The starting design is a 125-residue nanobody (VHH) that sits against a mostly helical face of its target, a cyclic-phosphate processing Receiver domain-containing protein. All structures and outcomes here are computed predictions, and none has been tested experimentally.

Target sequence: MKKLIVWLDDLRDPSNYGLPDAVWLKNSSEFMDFINDKGKLYRRVSEWHMDNDLGEVFEGYDCLSMLEEKFVFGKPPVVDNVKIFVHTSNPSAARKFMLAADSFKKFGIEIKQNIY

Starting nanobody: EVQLVESGGGLVQPGGSLRLSCAASGFTFSNFYMSWVRQAPGKGLEWIGRIYLMGNTLYNPSLKSLVTISRDNSKNTLYLQMNSLRAEDTATYYCAKDKFALLALQTGFDGLDYWGQGTTVTVSS

Folding the sequences together gives this model.
Amino acid sequence: MKKLIVWLDDLRDPSNYGLPDAVWLKNSSEFMDFINDKGKLYRRVSEWHMDNDLGEVFEGYDCLSMLEEKFVFGKPPVVDNVKIFVHTSNPSAARKFMLAADSFKKFGIEIKQNIY
Amino acid sequence: EVQLVESGGGLVQPGGSLRLSCAASGFTFSNFYMSWVRQAPGKGLEWIGRIYLMGNTLYNPSLKSLVTISRDNSKNTLYLQMNSLRAEDTATYYCAKDKFALLALQTGFDGLDYWGQGTTVTVSS
Repeated sequence: MKKLIVWLDDLRDPSNYGLPDAVWLKNSSEFMDFINDKGKLYRRVSEWHMDNDLGEVFEGYDCLSMLEEKFVFGKPPVVDNVKIFVHTSNPSAARKFMLAADSFKKFGIEIKQNIY
Repeated sequence: EVQLVESGGGLVQPGGSLRLSCAASGFTFSNFYMSWVRQAPGKGLEWIGRIYLMGNTLYNPSLKSLVTISRDNSKNTLYLQMNSLRAEDTATYYCAKDKFALLALQTGFDGLDYWGQGTTVTVSS
């Protein structure tokens, strides 16, 4: 089974970051469409790379909440060692992401915040 | 400012049905979980259920067979459909804005930060 990598970023092309085969999602609408794909592609994703600032009202955190909902009410990942990489230096946003980490750990998913 | 305005309450006969609406403004409705809560006269608050961002729902187990929660993000409106109403369903019904919660299976009142004024439902012959 082929593992997928998702790259949620409105501006930066994942091919310029060593991930030329990543699924590039540019906004929250594309993210929602991806996780609701009838082939359940979200279950095959081994890495979720999530920018927080998407240039719109919805942020990466909102997309993370949609993903949590999908795992709560849907099916678990079919791949092992799933990771979510979320960039934020904002302390309030980081605290919200850490609450999500406990929830995602129940599905075998580790969330890491990037400090830069 | 956040505003939640419930409507659709009134007098209904036992066995009847009623649909309540909650008009939301002052926040991006589609970004938040939403809940319904009720309070019977002289009783405490009772959480009815929550609707999530993609339309999944979690209900108070004691009310699950009586209620259906839905939302229309294009109209910024939350709905509560109630069926087979009984005298004990007489209450003031409130919609409430959840915080953007990360504990998706949590039930009850945790995470409710803004409430409407309520709409009263009276079930009586």

Numbering runs sequentially along each chain and follows no antibody scheme. The nanobody's CDR2 gathers around target Glu69, which makes backbone hydrogen bonds with binder Leu53, Met54 and Asn56. Met54 also reaches into a largely hydrophobic patch around target Met66, while binder Tyr52 and Asn56 rest against target Glu69 and Phe73.

In CDR3, Leu102 lies against target Tyr61 and Ala100, Ala104 meets target Glu68 and Val72, and Leu105 also touches Val72. CDR1 contacts a target loop, with binder Thr28 on Val57 and binder Asn31 on Phe58. Each mutant is built on and compared with the working design, meaning the best one so far, which at first is this sequence.

With L102E in place, predicted binding is far weaker than for the working design. The CDR3 leucine covers the ring of target Tyr61 and the methyl group of Ala100, and with glutamate there the nanobody has no reliable placement. A likely reason is that a carboxylate pays to shed its water and gets little back from such nonpolar surfaces. Leu102 stays.

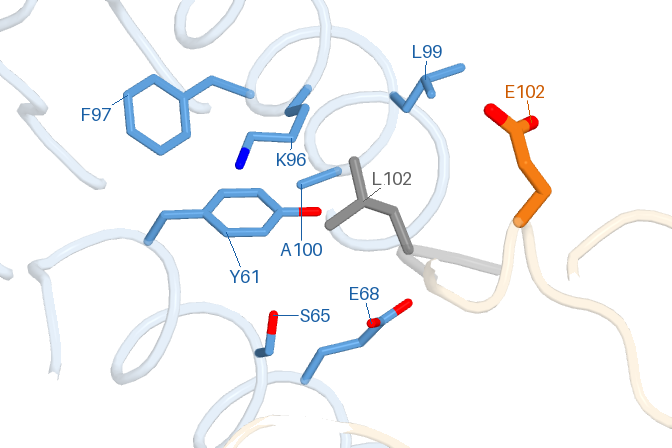
L102E laid onto the earlier design's pose near target Tyr61, Glu68 and Ala100, with the old side chain in gray, the new one in orange and target residues in blue. The close-ups each come from a single predicted structure, whose polar contacts are dashed; some don't hold up in repeat predictions, and the text doesn't count them.

M54S+N56Q is predicted to weaken binding greatly. Before these CDR2 changes, Met54 touches target Met32, Ile35, Met66, Glu69 and Lys70, and Asn56 hydrogen-bonds to Glu69 beside Phe73. The mutant complex is too uncertain to read new contacts from. Serine would leave much of the hydrophobic patch uncovered, and glutamine carries its amide one carbon farther out, but either change could be responsible. Neither is kept.

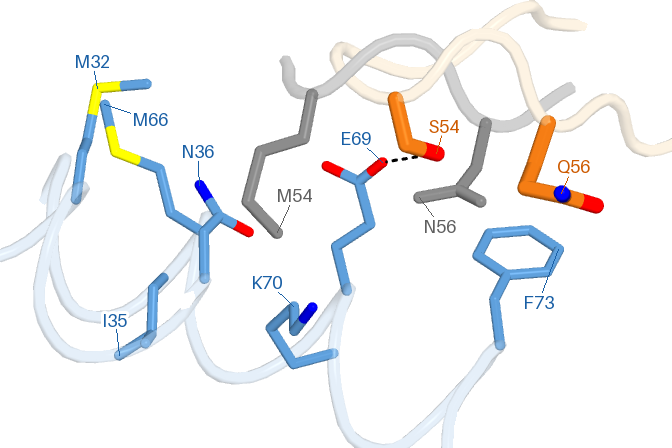
M54S+N56Q, with target Met32, Ile35, Met66, Glu69 and Phe73.

Next is Y52W, which in the model is probably looser than the working design, by a clear margin. Tyr52 in CDR2 lies against target Glu69 and Phe73, and the tryptophan version gives no trustworthy binding geometry. Being aromatic is apparently not enough here, perhaps because the larger double ring fits poorly where tyrosine sits.

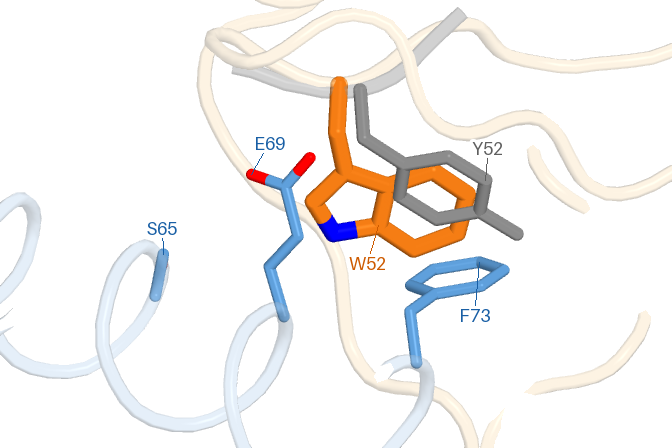
Y52W beside target Ser65, Glu69 and Phe73.

The modeled complex suggests that M54H loosens binding a great deal. Methionine is flexible and nonpolar, which suits target Met32, Ile35 and Met66. Histidine brings a rigid, polar ring whose nitrogens may find no partners there. That remains an inference, since the model cannot settle on where this mutant binds.

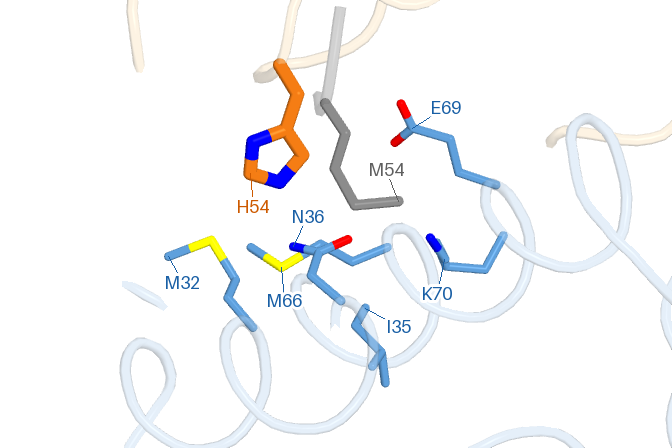
M54H among target Met32, Ile35, Met66, Glu69 and Lys70.

Should the binder carry S30T+Y52H, its affinity is expected to fall sharply. Ser30 in CDR1 only grazes target Phe58, whereas Tyr52 is seated against target Glu69 and Phe73, and neither replacement can be placed with confidence. The smaller, more polar ring at 52 is the natural suspect, though the pair does not rule out a cost from threonine. Both changes are dropped.

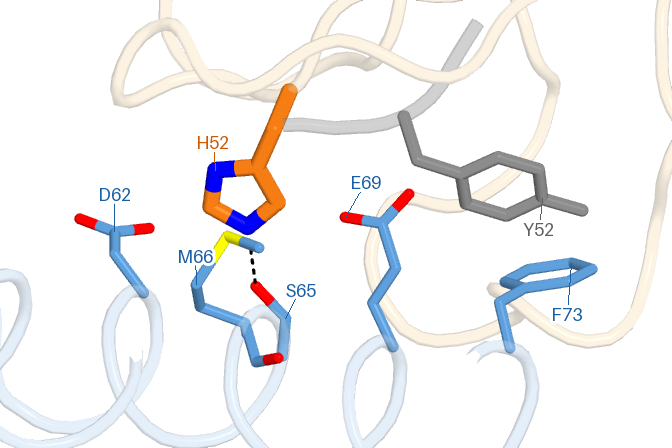
The Y52H change, with target Met66, Glu69 and Phe73.

With Y52N in place, computed binding is much weaker than for the working design. No dependable complex emerges to show what asparagine does. It can form hydrogen bonds, but it is short and has no ring, so it probably cannot replace the broad surface that tyrosine offers target Phe73 and Glu69.

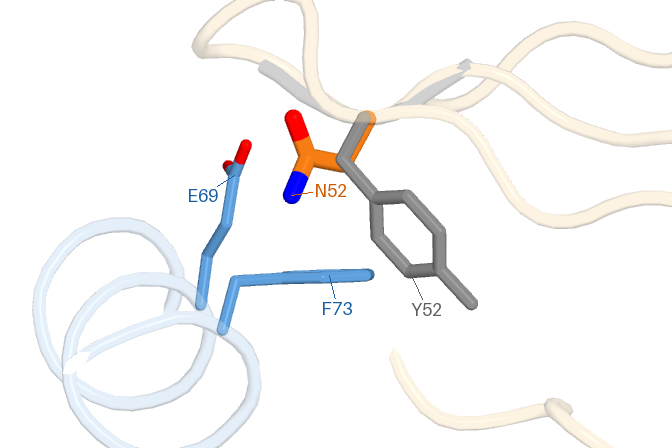
Y52N overlaid on the earlier design's pose, next to target Glu69 and Phe73.

M54L strengthens predicted binding. Leucine keeps the backbone hydrogen bond to target Glu69 and still nestles against Met32, Met66 and Glu69, while giving up methionine's contacts with Ile35 and Lys70. The contacts alone therefore do not explain the gain. Possibly leucine supplies the hydrophobic surface that matters while having less flexibility to lose on binding. M54L joins the working design.

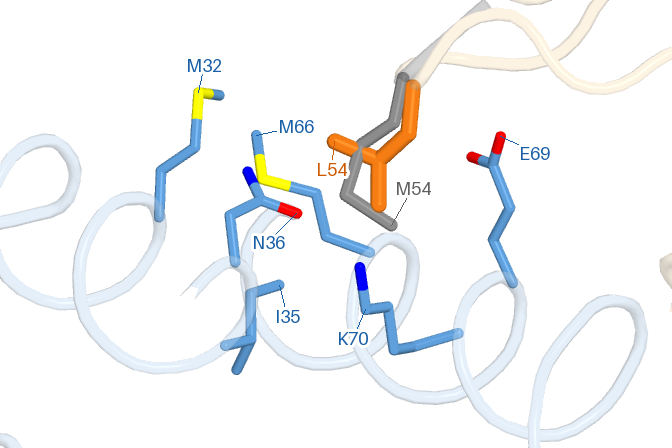
M54L, with target Met32, Ile35, Met66, Glu69 and Lys70.

On that Leu54 background, N56R is probably far looser, going by the prediction. Asn56 hydrogen-bonds to target Glu69 and leans on Phe73, and the arginine mutant has no well-defined position on the target. A positive charge next to a glutamate looks attractive on paper. However, CDR2 already holds Glu69 at close range, and arginine may be too long to engage it without disturbing the loop.

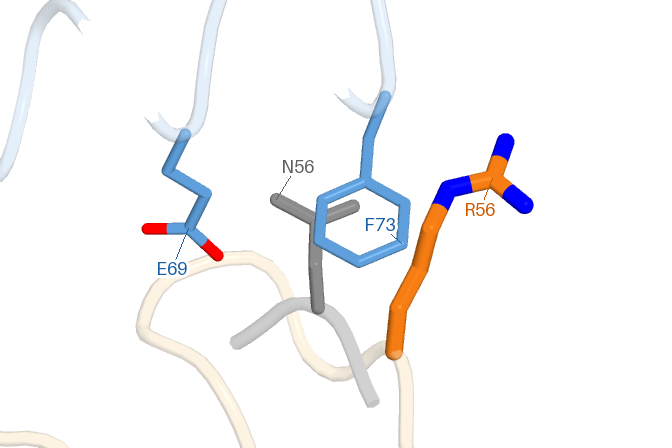
N56R beside target Glu69 and Phe73.

Modeling suggests that Y52I greatly loosens binding relative to the working design. Tyrosine's contacts with target Glu69 and Phe73 give way to an arrangement too doubtful to interpret. Hydrophobicity alone does not seem to satisfy this position, plausibly because isoleucine branches close to the backbone and lacks the reach and flat face of the ring.

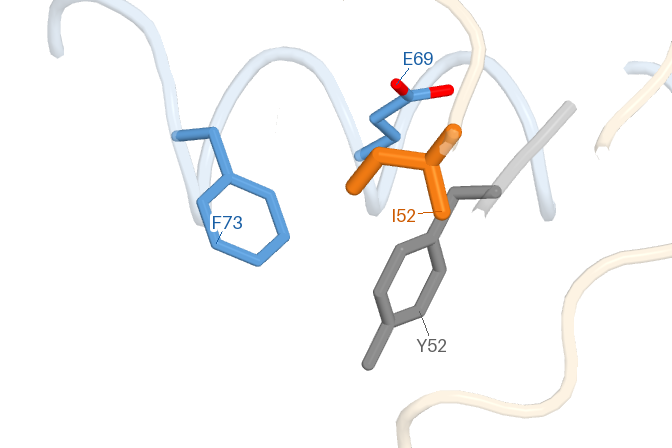
Y52I, with target Glu69 and Phe73.

If the binder carries N56K+L102R, its predicted affinity drops steeply. In the working design, Asn56 bonds to target Glu69, and Leu102 now touches target Leu64 and Ser65 as well as Tyr61 and Ala100. The mutant puts long, positively charged side chains into both a compact polar site and a mostly nonpolar one, and no credible docking results. The cost cannot be divided between the two, and neither is kept.

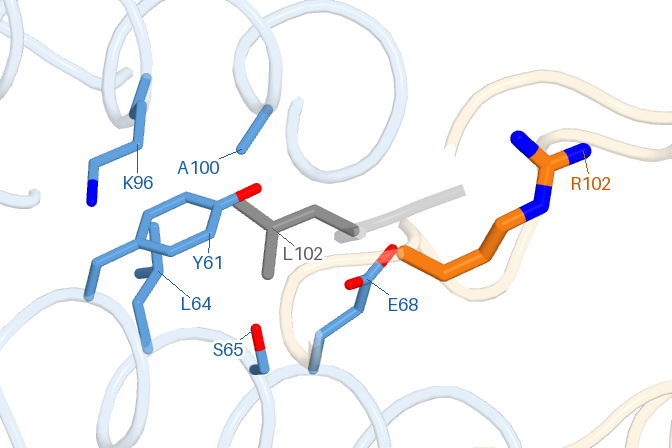
The L102R change among target Tyr61, Leu64, Ser65, Glu68 and Ala100.

With Y52R in place, modeled binding is far weaker than for the working design. Arginine could in principle pair with target Glu69 and stack on Phe73, the residues that tyrosine touches, but the prediction offers no reliable structure in which it does. Together with tryptophan, asparagine and isoleucine, this points to a site that favors tyrosine's particular size and shape.

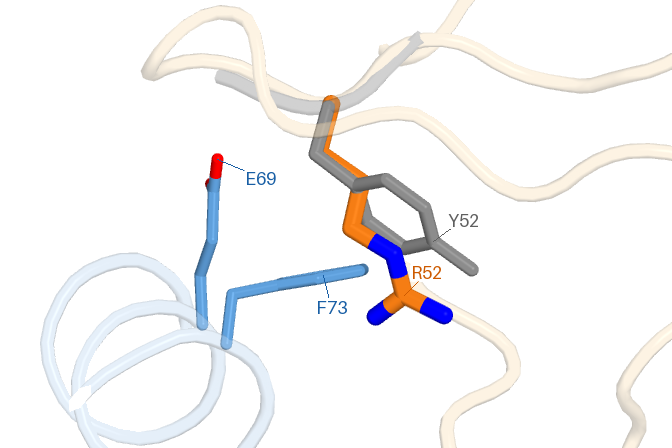
Y52R placed on the earlier design's pose, beside target Glu69 and Phe73.

N31G+N56S is computed to strengthen binding. Ser56 preserves what asparagine does, including the hydrogen bonds to target Glu69 and the contact with Phe73. In CDR1, Gly31 only brushes target Phe58, where Asn31 makes fuller contact. No new interaction accounts for the gain: serine may fit more easily beside Glu69, or glycine may let CDR1 relax, and neither is tested alone. Both join M54L in the working design.

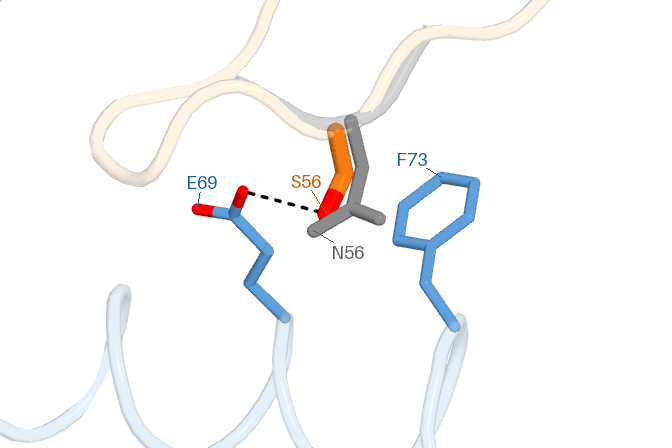
The N56S change, with target Glu69 and Phe73.

Then comes G31K, probably tighter than the working design according to the model. Where glycine hardly reaches the target, lysine lies along target Phe58 and Asp62, hydrogen-bonds to the backbone of Val57 and forms a salt bridge with Asp62. Lysine seems well matched to this spot, with a hydrocarbon stem for the aromatic ring and a charged tip for the acid. Elsewhere, binder Leu54 loses its contact with target Met32, apparently an affordable loss. G31K is carried forward.

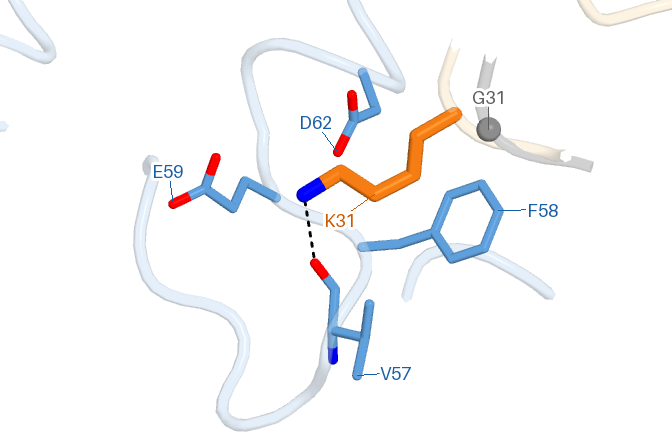
G31K, with target Val57, Phe58, Glu59 and Asp62.

The modeled complex suggests that S56H+L102Y leaves binding about where it is. His56 maintains the hydrogen bonds to target Glu69 and the contact with Phe73, so this position can hold something larger than serine. Tyr102 trades leucine's packing against target Tyr61 and Ala100 for glancing contacts with Tyr61, Ser65, Glu68 and Leu99. The changes may each be neutral, or they may offset one another. The working design keeps Ser56 and Leu102.

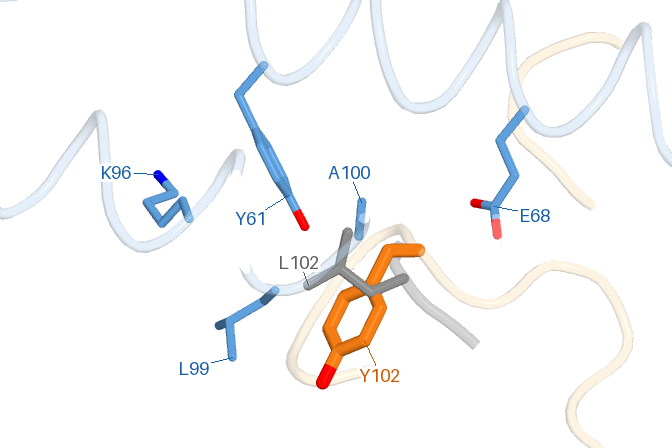
The L102Y change near target Tyr61, Glu68, Leu99 and Ala100.

Should the binder carry L54D, its affinity is predicted to fall a long way. Leu54 at this stage rests on target Met66, Glu69 and Lys70, with its backbone bonded to Glu69, while the aspartate mutant cannot be positioned reliably. Aspartate removes hydrophobic surface and would put a negative charge beside Glu69, which likely outweighs any attraction to Lys70. Leu54 stays.

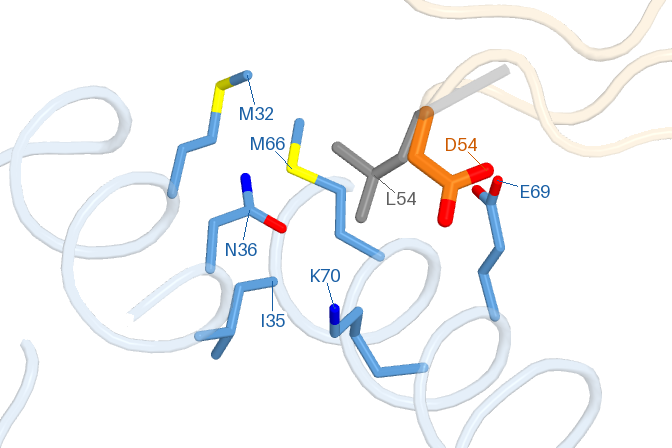
L54D superimposed on the earlier design's pose, with target Met32, Met66, Glu69 and Lys70.

The best design overall is therefore N31K+M54L+N56S, with position 31 reaching lysine by way of glycine. It is predicted to bind far better than the starting nanobody, and its interface is modeled with confidence.

Final nanobody: EVQLVESGGGLVQPGGSLRLSCAASGFTFSKFYMSWVRQAPGKGLEWIGRIYLLGSTLYNPSLKSLVTISRDNSKNTLYLQMNSLRAEDTATYYCAKDKFALLALQTGFDGLDYWGQGTTVTVSS

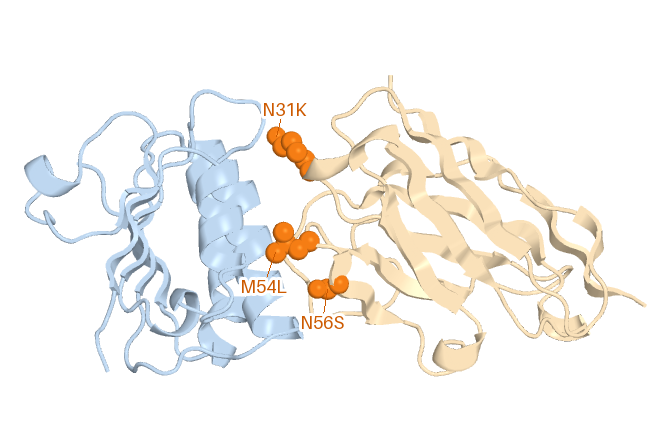
The whole final complex, with the target in pale blue, the binder in pale orange and the side chains of N31K+M54L+N56S as orange spheres.

What the predictions favor against this target is a CDR2 fitted closely around target Glu69, with backbone hydrogen bonds from binder Leu53, Leu54, Gly55 and Ser56. Binder position 52 favors tyrosine against target Glu69 and Phe73, as every mutant replacing it fares worse. Position 54 favors a nonpolar side chain against target Met66, with leucine ahead of methionine and both far ahead of histidine or aspartate. Position 56 accommodates compact hydrogen-bonding residues such as serine, asparagine or histidine. Arginine is one to avoid there, while glutamine and lysine appear only in unfavorable pairs.

Outside CDR2, the predictions favor lysine at binder position 31, where it reaches target Asp62 and the loop at Val57 and Phe58. They also favor a hydrophobic CDR3 face, with binder Phe100 and Leu102 on target Tyr61, Ala104 on target Glu68 and Leu105 on target Val72, although only 102 is varied here. Leucine is a sound choice at that position, tyrosine is tolerated alongside His56, and charge is best avoided, most clearly glutamate. More generally, a new charge looks useful where it adds to a lightly used part of the interface, and costly where it replaces hydrophobic packing or crowds target Glu69.